# Substitutions in a minibinder against CyaY

A tryptophan presents its broad aromatic ring on the β-sheet of the target, the iron-sulfur cluster assembly protein CyaY from Myxococcota. An 80-residue minibinder was modelled against this face.

Target sequence: MDESRYQALADTALRAIENLLADVDAEVVDPERAGDVLTLTFASGKKAVINTQRPTRQIWVAANARAWHFSYDEATSRWLDDKGQGIELVAQIVAIVKESAGVELRVS

Starting binder sequence: SEELKDFLESFADLFAQNGLDELARKLEEFKDNMNEEEVKKLYRELYKPYKSGKFSPQLKAYFEVFVSFFKDRGLYYLFR

A model of the two together, with the target as the first chain:
């Protein structure tokens, strides 16, 4: 995958995650974007981070003392974990937000 | 815990990618020897460049996740 395509796909993914959170009260989940980093702050003070990782052409997620690395799968047009577990990026974000804030995000 | 080790590996990789090899090495050492004294020591070594604005946005965010892990477990007193 070339750099320009990676950047477009990764930016699209971060924007999709921001859009999922747009209607959630900032006191429950407060998203902040700084370039290639999206940080979620929960009411408890917990944080989750979603960032682009250009050297490996991945998206990395860190939350709840765990980390995931997602690569774009061209065949399915999905960001999938690099350990072959079939974990999809947006689904993992939904799970993290439910676990950390009790909010069920709607994916449309 | 095993979960924190995965996070610390990602955090150390970010330091190495930013040319901060000494801090990357310290995170790898901490991963294998986690106790209260090592937590305090690591925090103090990381807080200085964090506070002074020397971290990239990725490093800053990962440091904040690191701190929030201990805060969530009632261990924030270690960072005094």
């Amino acid at each position: 995958m070339d750099e320009s395509r990676y950047q477009a796909l990764a930016d699209t993914a971060l924007r999709a995650i921001e859009n999922l959170l747009a209607d959630v009260d900032a006191e429950v989940v407060d998203p902040e974007r700084a370039g290639d980093v999206l940080t979620l702050t929960f009411a408890s003070g917990k944080k989750a981070v979603i960032n682009t990782q250009r050297p490996t052409r991945q998206i990395w997620v860190a939350a709840n003392a765990r980390a995931w690395h997602f690569s774009y799968d061209e065949a399915t047009s999905r960001w999938l974990d690099d350990k072959g577990q079939g974990i999809e990026l947006v689904a993992q974000i939904v799970a993290i937000v439910k676990e950390s804030a009790g909010v069920e995000l709607r994916v449309s | 815990s095993e979960e924190l080790k995965d996070f610390l590996e990602s955090f150390a990789d970010l330091f190495a990618q930013n040319g901060l090899d000494e801090l990357a090495r310290k995170l790898e050492e901490f991963k294998d020897n986690m106790n209260e004294e090592e937590v305090k020591k690591l925090y103090r070594e990381l807080y200085k460049p964090y506070k002074s604005g020397k971290f990239s946005p990725q490093l800053k965010a990962y440091f904040e996740v690191f701190v929030s892990f201990f805060k969530d477990r009632g261990l924030y007193y270690l960072f005094r």

All structures and outcomes described here were computed, and no affinity was measured. Initially, binder helix 1 lay along target Trp60, Ala62 and His69, while helix 4 crossed target Lys46, Lys47, Val49 and Asn51. Each variant was built on and compared with the best design so far, termed the parent.

## 1. S10G and E64V

The S10G/E64V variant was predicted to be a much weaker binder than the starting design. In helix 1, binder Ser10 had rested against target Trp60 and hydrogen-bonded to His69, whereas glycine only grazed Trp60. In helix 4, Val64 lost the glutamate's contact with target Lys47, and neighbouring binder Val65 disengaged from Lys47 and Val49. Losses on either helix could have been responsible.

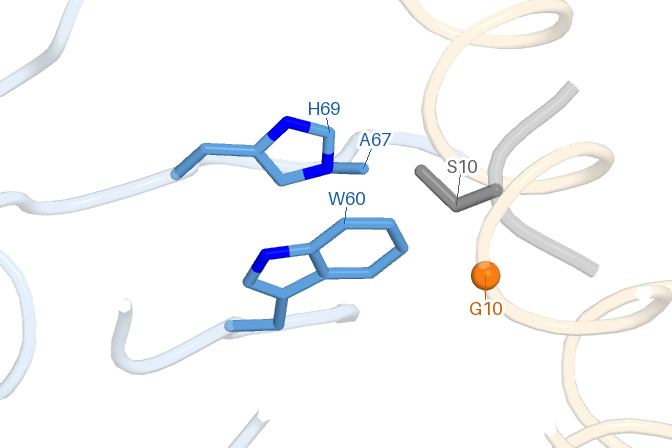
S10G beside target Trp60, Ala67 and His69, with the old side chain gray, the new orange and target residues blue. In every panel, a dashed line is a polar contact in that particular model; a bond that most other predictions lack is treated as absent in the text.

## 2. S10D and E64D

In the S10D/E64D variant, predicted binding was enhanced. Binder Asp10 kept the serine's contacts and added packing against target His69, while Asp64 formed a salt bridge with target Lys47. Binder Gln58 also gained hydrogen bonds to target Asn51 and the Thr52 backbone. Short carboxylates plausibly suited these histidine and lysine partners, although neither substitution was tested alone. Both were carried forward.

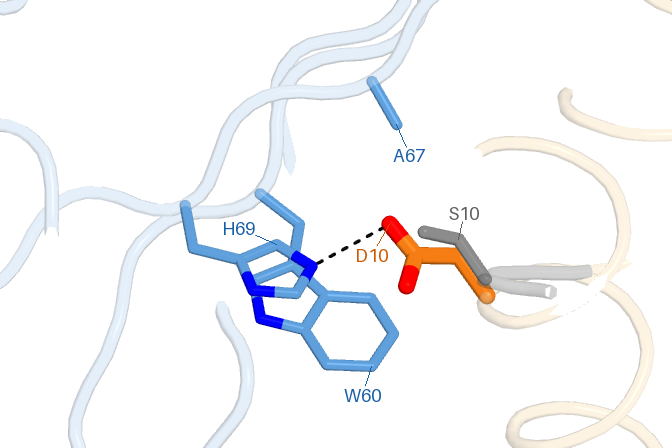
S10D beside target Trp60, Ala67 and His69.

## 3. F7Y and S68E

Predicted affinity for the F7Y/S68E variant stayed about the same. Binder Tyr7, in helix 1, extended the phenylalanine's contact with target Ala62 to Ala65 and Arg66. In helix 4, Glu68 settled against target Gly45 and Lys46, which serine had scarcely reached. The added contact brought no evident benefit, and the parent was kept.

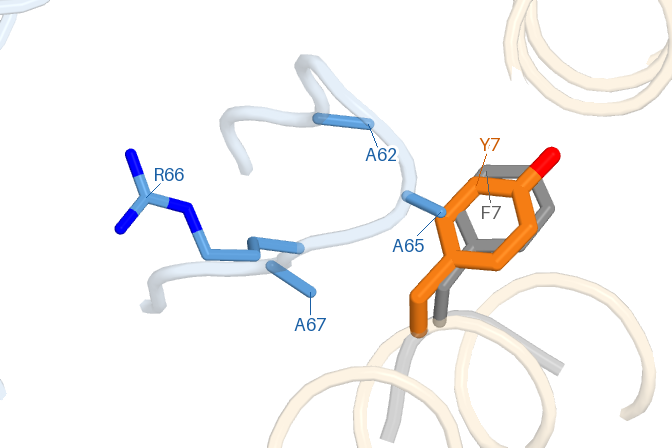
F7Y near target Ala62, Ala65 and Arg66.

## 4. D6N and F7M

Modelled binding with D6N and F7M worsened sharply. Neutralizing binder Asp6 in helix 1 removed its salt bridge to target Lys83. Met7 still touched target Ala62 and reached Ala65, but replaced a rigid ring with a flexible chain. Loss of the charge, the ring or both may have mattered.

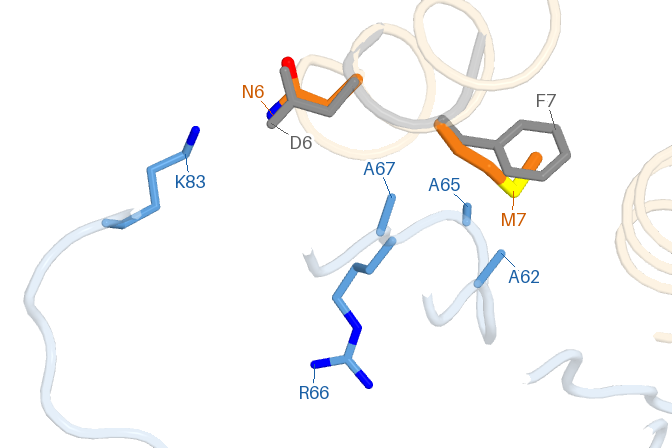
F7M and D6N near target Ala62, Ala65 and Lys83.

## 5. Q17L and D72E

The computed verdict on Q17L/D72E was an impaired binder. Leucine in helix 1 could not reproduce the hydrogen bond from binder Gln17 to target Gln53, whereas Glu72 in helix 4 preserved the salt bridge to target Lys46. Binder Asp6 and Gln58 also lost their polar links to target Lys83 and Asn51, suggesting a cost spread across the interface.

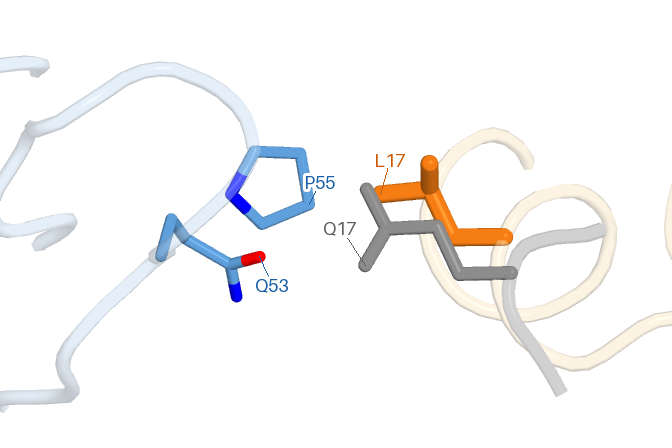
Q17L beside target Gln53 and Pro55.

## 6. L4F and Y62K

The L4F/Y62K form was predicted to grip the target far less tightly. Binder Phe4 in helix 1 met target Ala65, as leucine had. In helix 4, Lys62 retained the tyrosine's hydrogen bond to target Asn51 but lost its packing on Val49, and binder Leu14 lost contact with Trp60. A charged chain was probably a poor replacement for a ring over this nonpolar patch.

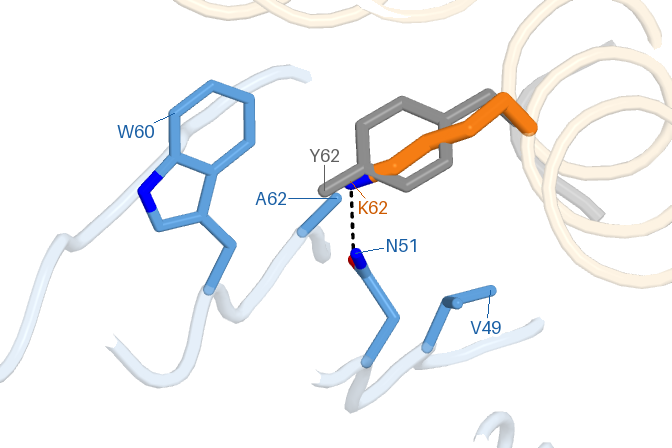
Y62K among target Val49, Asn51, Trp60 and Ala62.

## 7. E3H and D10N

The E3H/D10N variant was a much weaker predicted binder than the parent. Binder His3 still lay against target Arg66, and Asn10 reproduced the aspartate's contacts with Trp60 and His69. Only the hydrogen bond from binder Gln58 to Asn51 disappeared, so the contacts explained little. Both substitutions removed negative charge from helix 1, possibly reducing attraction to nearby basic target residues.

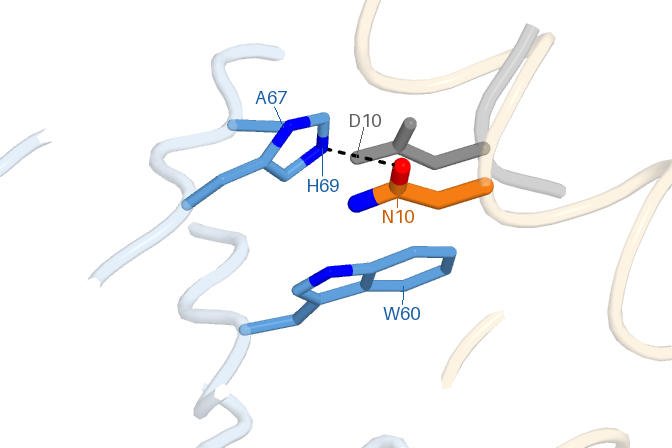
D10N beside target Trp60, Ala67 and His69.

## 8. L4I and D10M

In the L4I/D10M variant, predicted binding was diminished. Binder Ile4 gained a backbone hydrogen bond with target Ala65. Met10 spread over target Trp60, Ala67 and His69 but gave up the hydrogen bond to His69, and binder Gln58 parted from Asn51. Broader nonpolar coverage apparently failed to compensate.

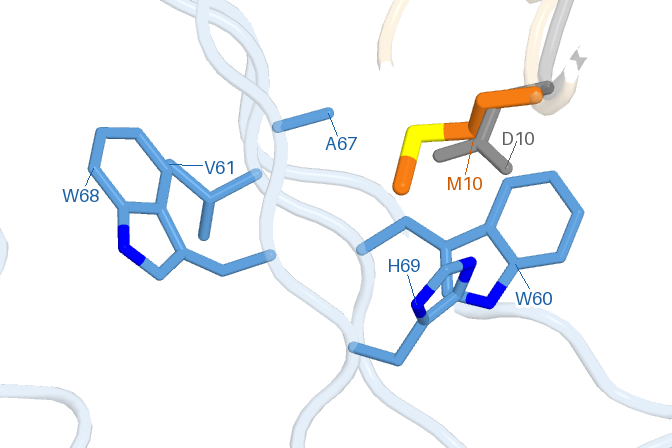
D10M near target Trp60, Ala67 and His69.

## 9. D13W and A61M

Predicted affinity for the D13W/A61M variant fell steeply. Binder Trp13 in helix 1 contacted target Trp60, as aspartate had. In helix 4, Met61 reached beyond the alanine's partner, target Val49, to Thr39 and Lys47. No lost contact explained the decline, although either larger side chain may have crowded the interface.

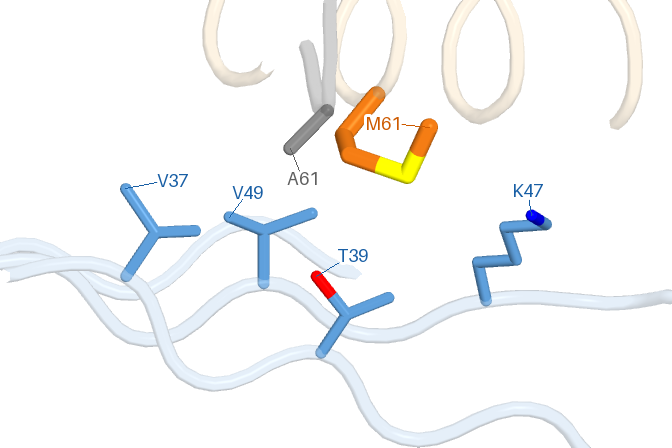
A61M among target Val37, Thr39, Lys47 and Val49.

## 10. F7I and A61S

Computed binding with F7I and A61S worsened greatly. Binder Ile7 touched target Ala65 and Arg66 instead of Ala62, while Ser61 brought a hydroxyl to nonpolar target Val49. Binder Tyr62 lost its packing there, and Asp6 its salt bridge. Branching at position 7 or polarity at 61 could have disturbed the fit.

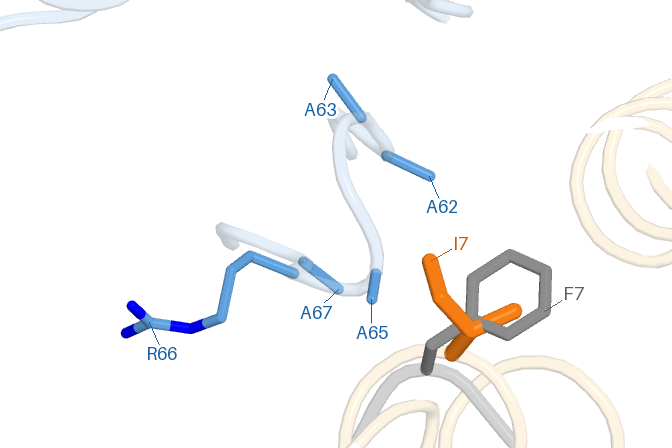
F7I near target Ala62, Ala65 and Arg66.

## 11. D10T and L14I

The D10T/L14I variant was an impaired binder in the predictions. Binder Thr10 kept the hydrogen bond to target His69 but shifted its packing from that residue to Ala67. Ile14, one helical turn away, maintained contact with Trp60, while binder Gln58 lost its bonds to Asn51 and Thr52. As with asparagine, hydrogen bonding alone seemed insufficient to replace Asp10.

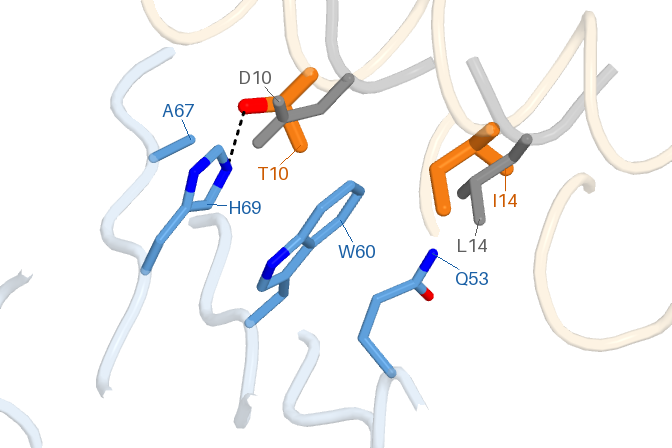
D10T and L14I near target Gln53, Trp60 and His69.

## 12. P57V and V65I

The P57V/V65I form was predicted to grip the target more tightly. In helix 4, binder Val57 nestled against target Ala34 and Val37, which proline had only brushed. Ile65 kept contact with target Lys47 and exchanged Val49 for Ala62 and Ala63. Better hydrophobic fit may have outweighed losses elsewhere, including the contact of binder Leu14 with Trp60. This variant became the parent.

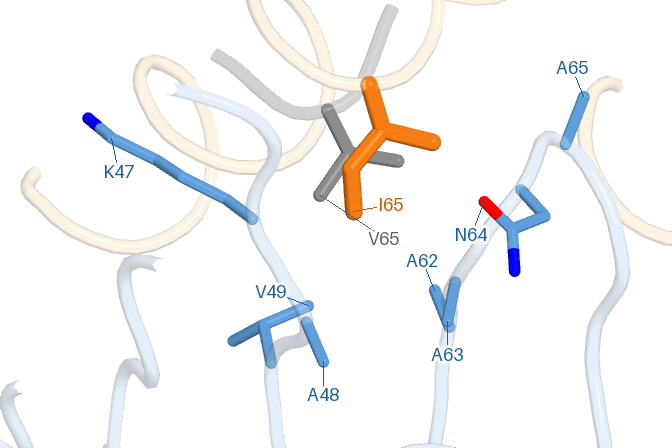
V65I among target Lys47, Val49, Ala62 and Ala63.

## 13. D13T and Q58V

Relative to the new parent, D13T/Q58V was a stronger predicted binder. Binder Thr13 remained against target Trp60. Val58 preserved the glutamine's packing on target Val37 and Asn51, although neither it nor binder Tyr62 now hydrogen-bonded to Asn51. The contacts did not explain the gain, though valine may have been cheaper to bury than an amide. Both substitutions were retained.

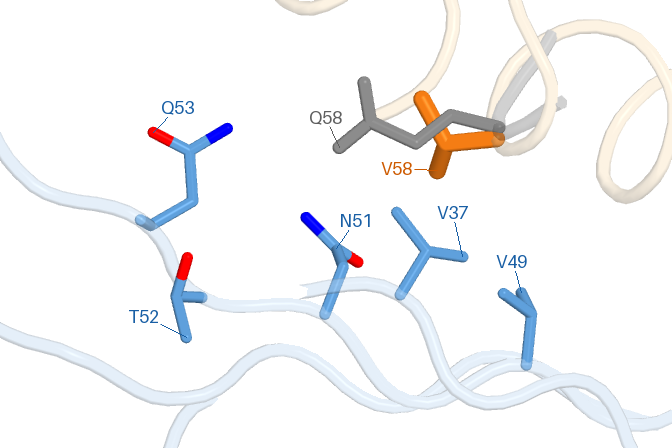
Q58V near target Val37, Val49 and Asn51.

## 14. L14I and F69Y

In the L14I/F69Y variant, predicted binding was essentially preserved. Binder Ile14 met target Trp60 and Tyr69, in helix 4, met target Ala65, just as their predecessors had. Binder Tyr62 recovered its hydrogen bond to Asn51 without evident net benefit, and the parent was kept.

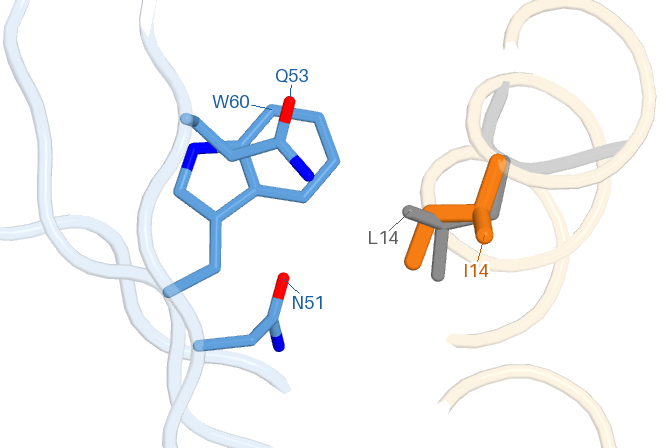
L14I beside target Asn51, Gln53 and Trp60.

## 15. K60R and R80N

Predicted affinity for K60R/R80N stayed about level. Neither binder position 60 in helix 4 nor position 80 at the terminus made steady contact with the target before or after substitution, which probably explained the tolerance. Neither change was adopted.

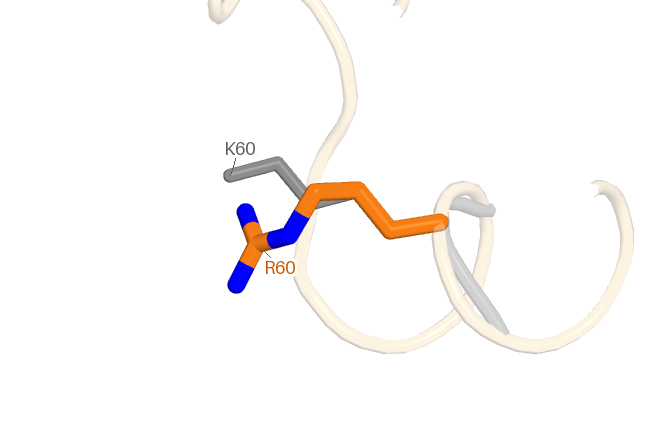
K60R, with no target residue close enough to be drawn.

## 16. L14I and E28R

Modelled binding with L14I and E28R held, and the parent remained. Binder Ile14 again lay on target Trp60, while position 28 in helix 2 stayed out of contact. The repeated tolerance of L14I suggested that D10T had caused the decline in variant 11, albeit on a different parent.

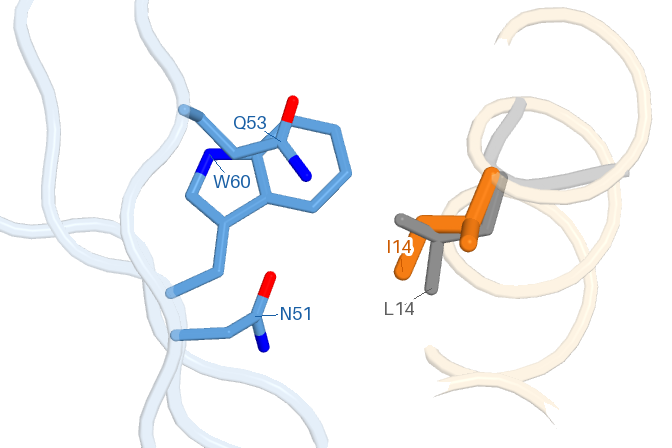
L14I near target Asn51, Gln53 and Trp60.

## 17. F69Y and R73N

The computed verdict on F69Y/R73N was a roughly equivalent binder, and it was not carried forward. Either ring at binder position 69 rested on target Ala65, suggesting that the hydroxyl added little. Position 73 in helix 4 made no lasting contact as arginine or asparagine.

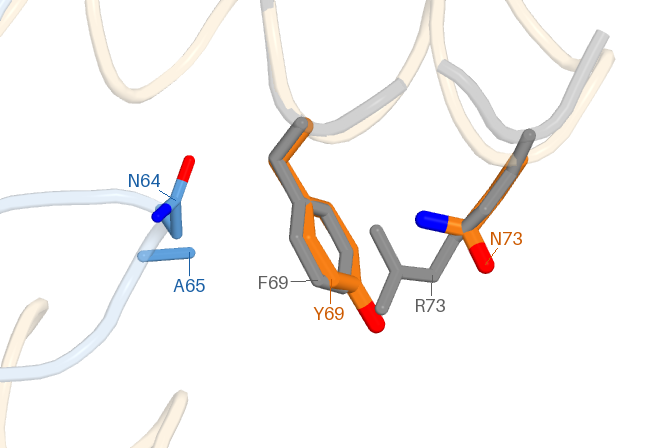
F69Y and R73N with target Asn64 and Ala65.

## The resulting design and the target's preferences

Variant 13 was the best overall, carrying S10D, D13T, P57V, Q58V, E64D and V65I. It was predicted to bind far better than the starting design, with a confidently modelled interface.

Final binder sequence: SEELKDFLEDFATLFAQNGLDELARKLEEFKDNMNEEEVKKLYRELYKPYKSGKFSVVLKAYFDIFVSFFKDRGLYYLFR

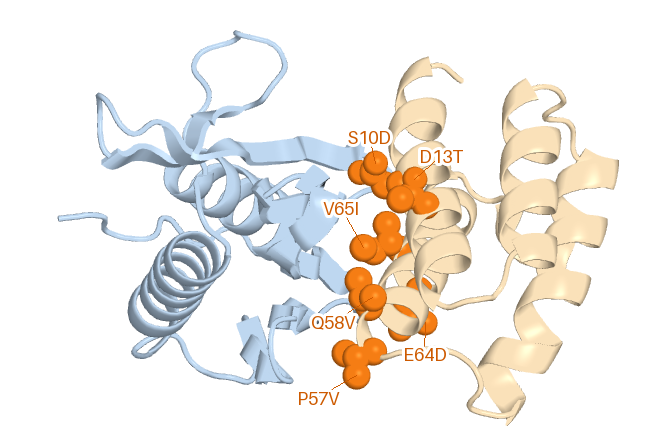
The final complex, with the target pale blue, the binder pale orange and side chains differing from the start as orange spheres.

The predictions favored a hydrophobic centre bordered by acidic and polar residues, although paired substitutions left individual contributions uncertain. On binder helix 4, this meant valines at 57 and 58 against target Val37, a small Ala61 and aromatic Tyr62 over Val49, and Ile65 against Ala62 and Ala63. On helix 1, it meant an aromatic ring at 7 over target Ala62, with Thr13 and an aliphatic residue at 14 against Trp60. Around this centre, binder Asp10 and Gln17 hydrogen-bonded to target His69 and Gln53, while binder Asp6, Asp64 and Asp72 paired with target Lys83, Lys47 and Lys46, respectively.

The predictions disfavored variants that removed the acids at binder positions 6, 10 or 64, the rings at 7 or 62, or the amide at 17, as well as those that made position 61 bulky or polar. Additional contacts did not reliably improve predicted binding, and substitutions outside the interface made little difference.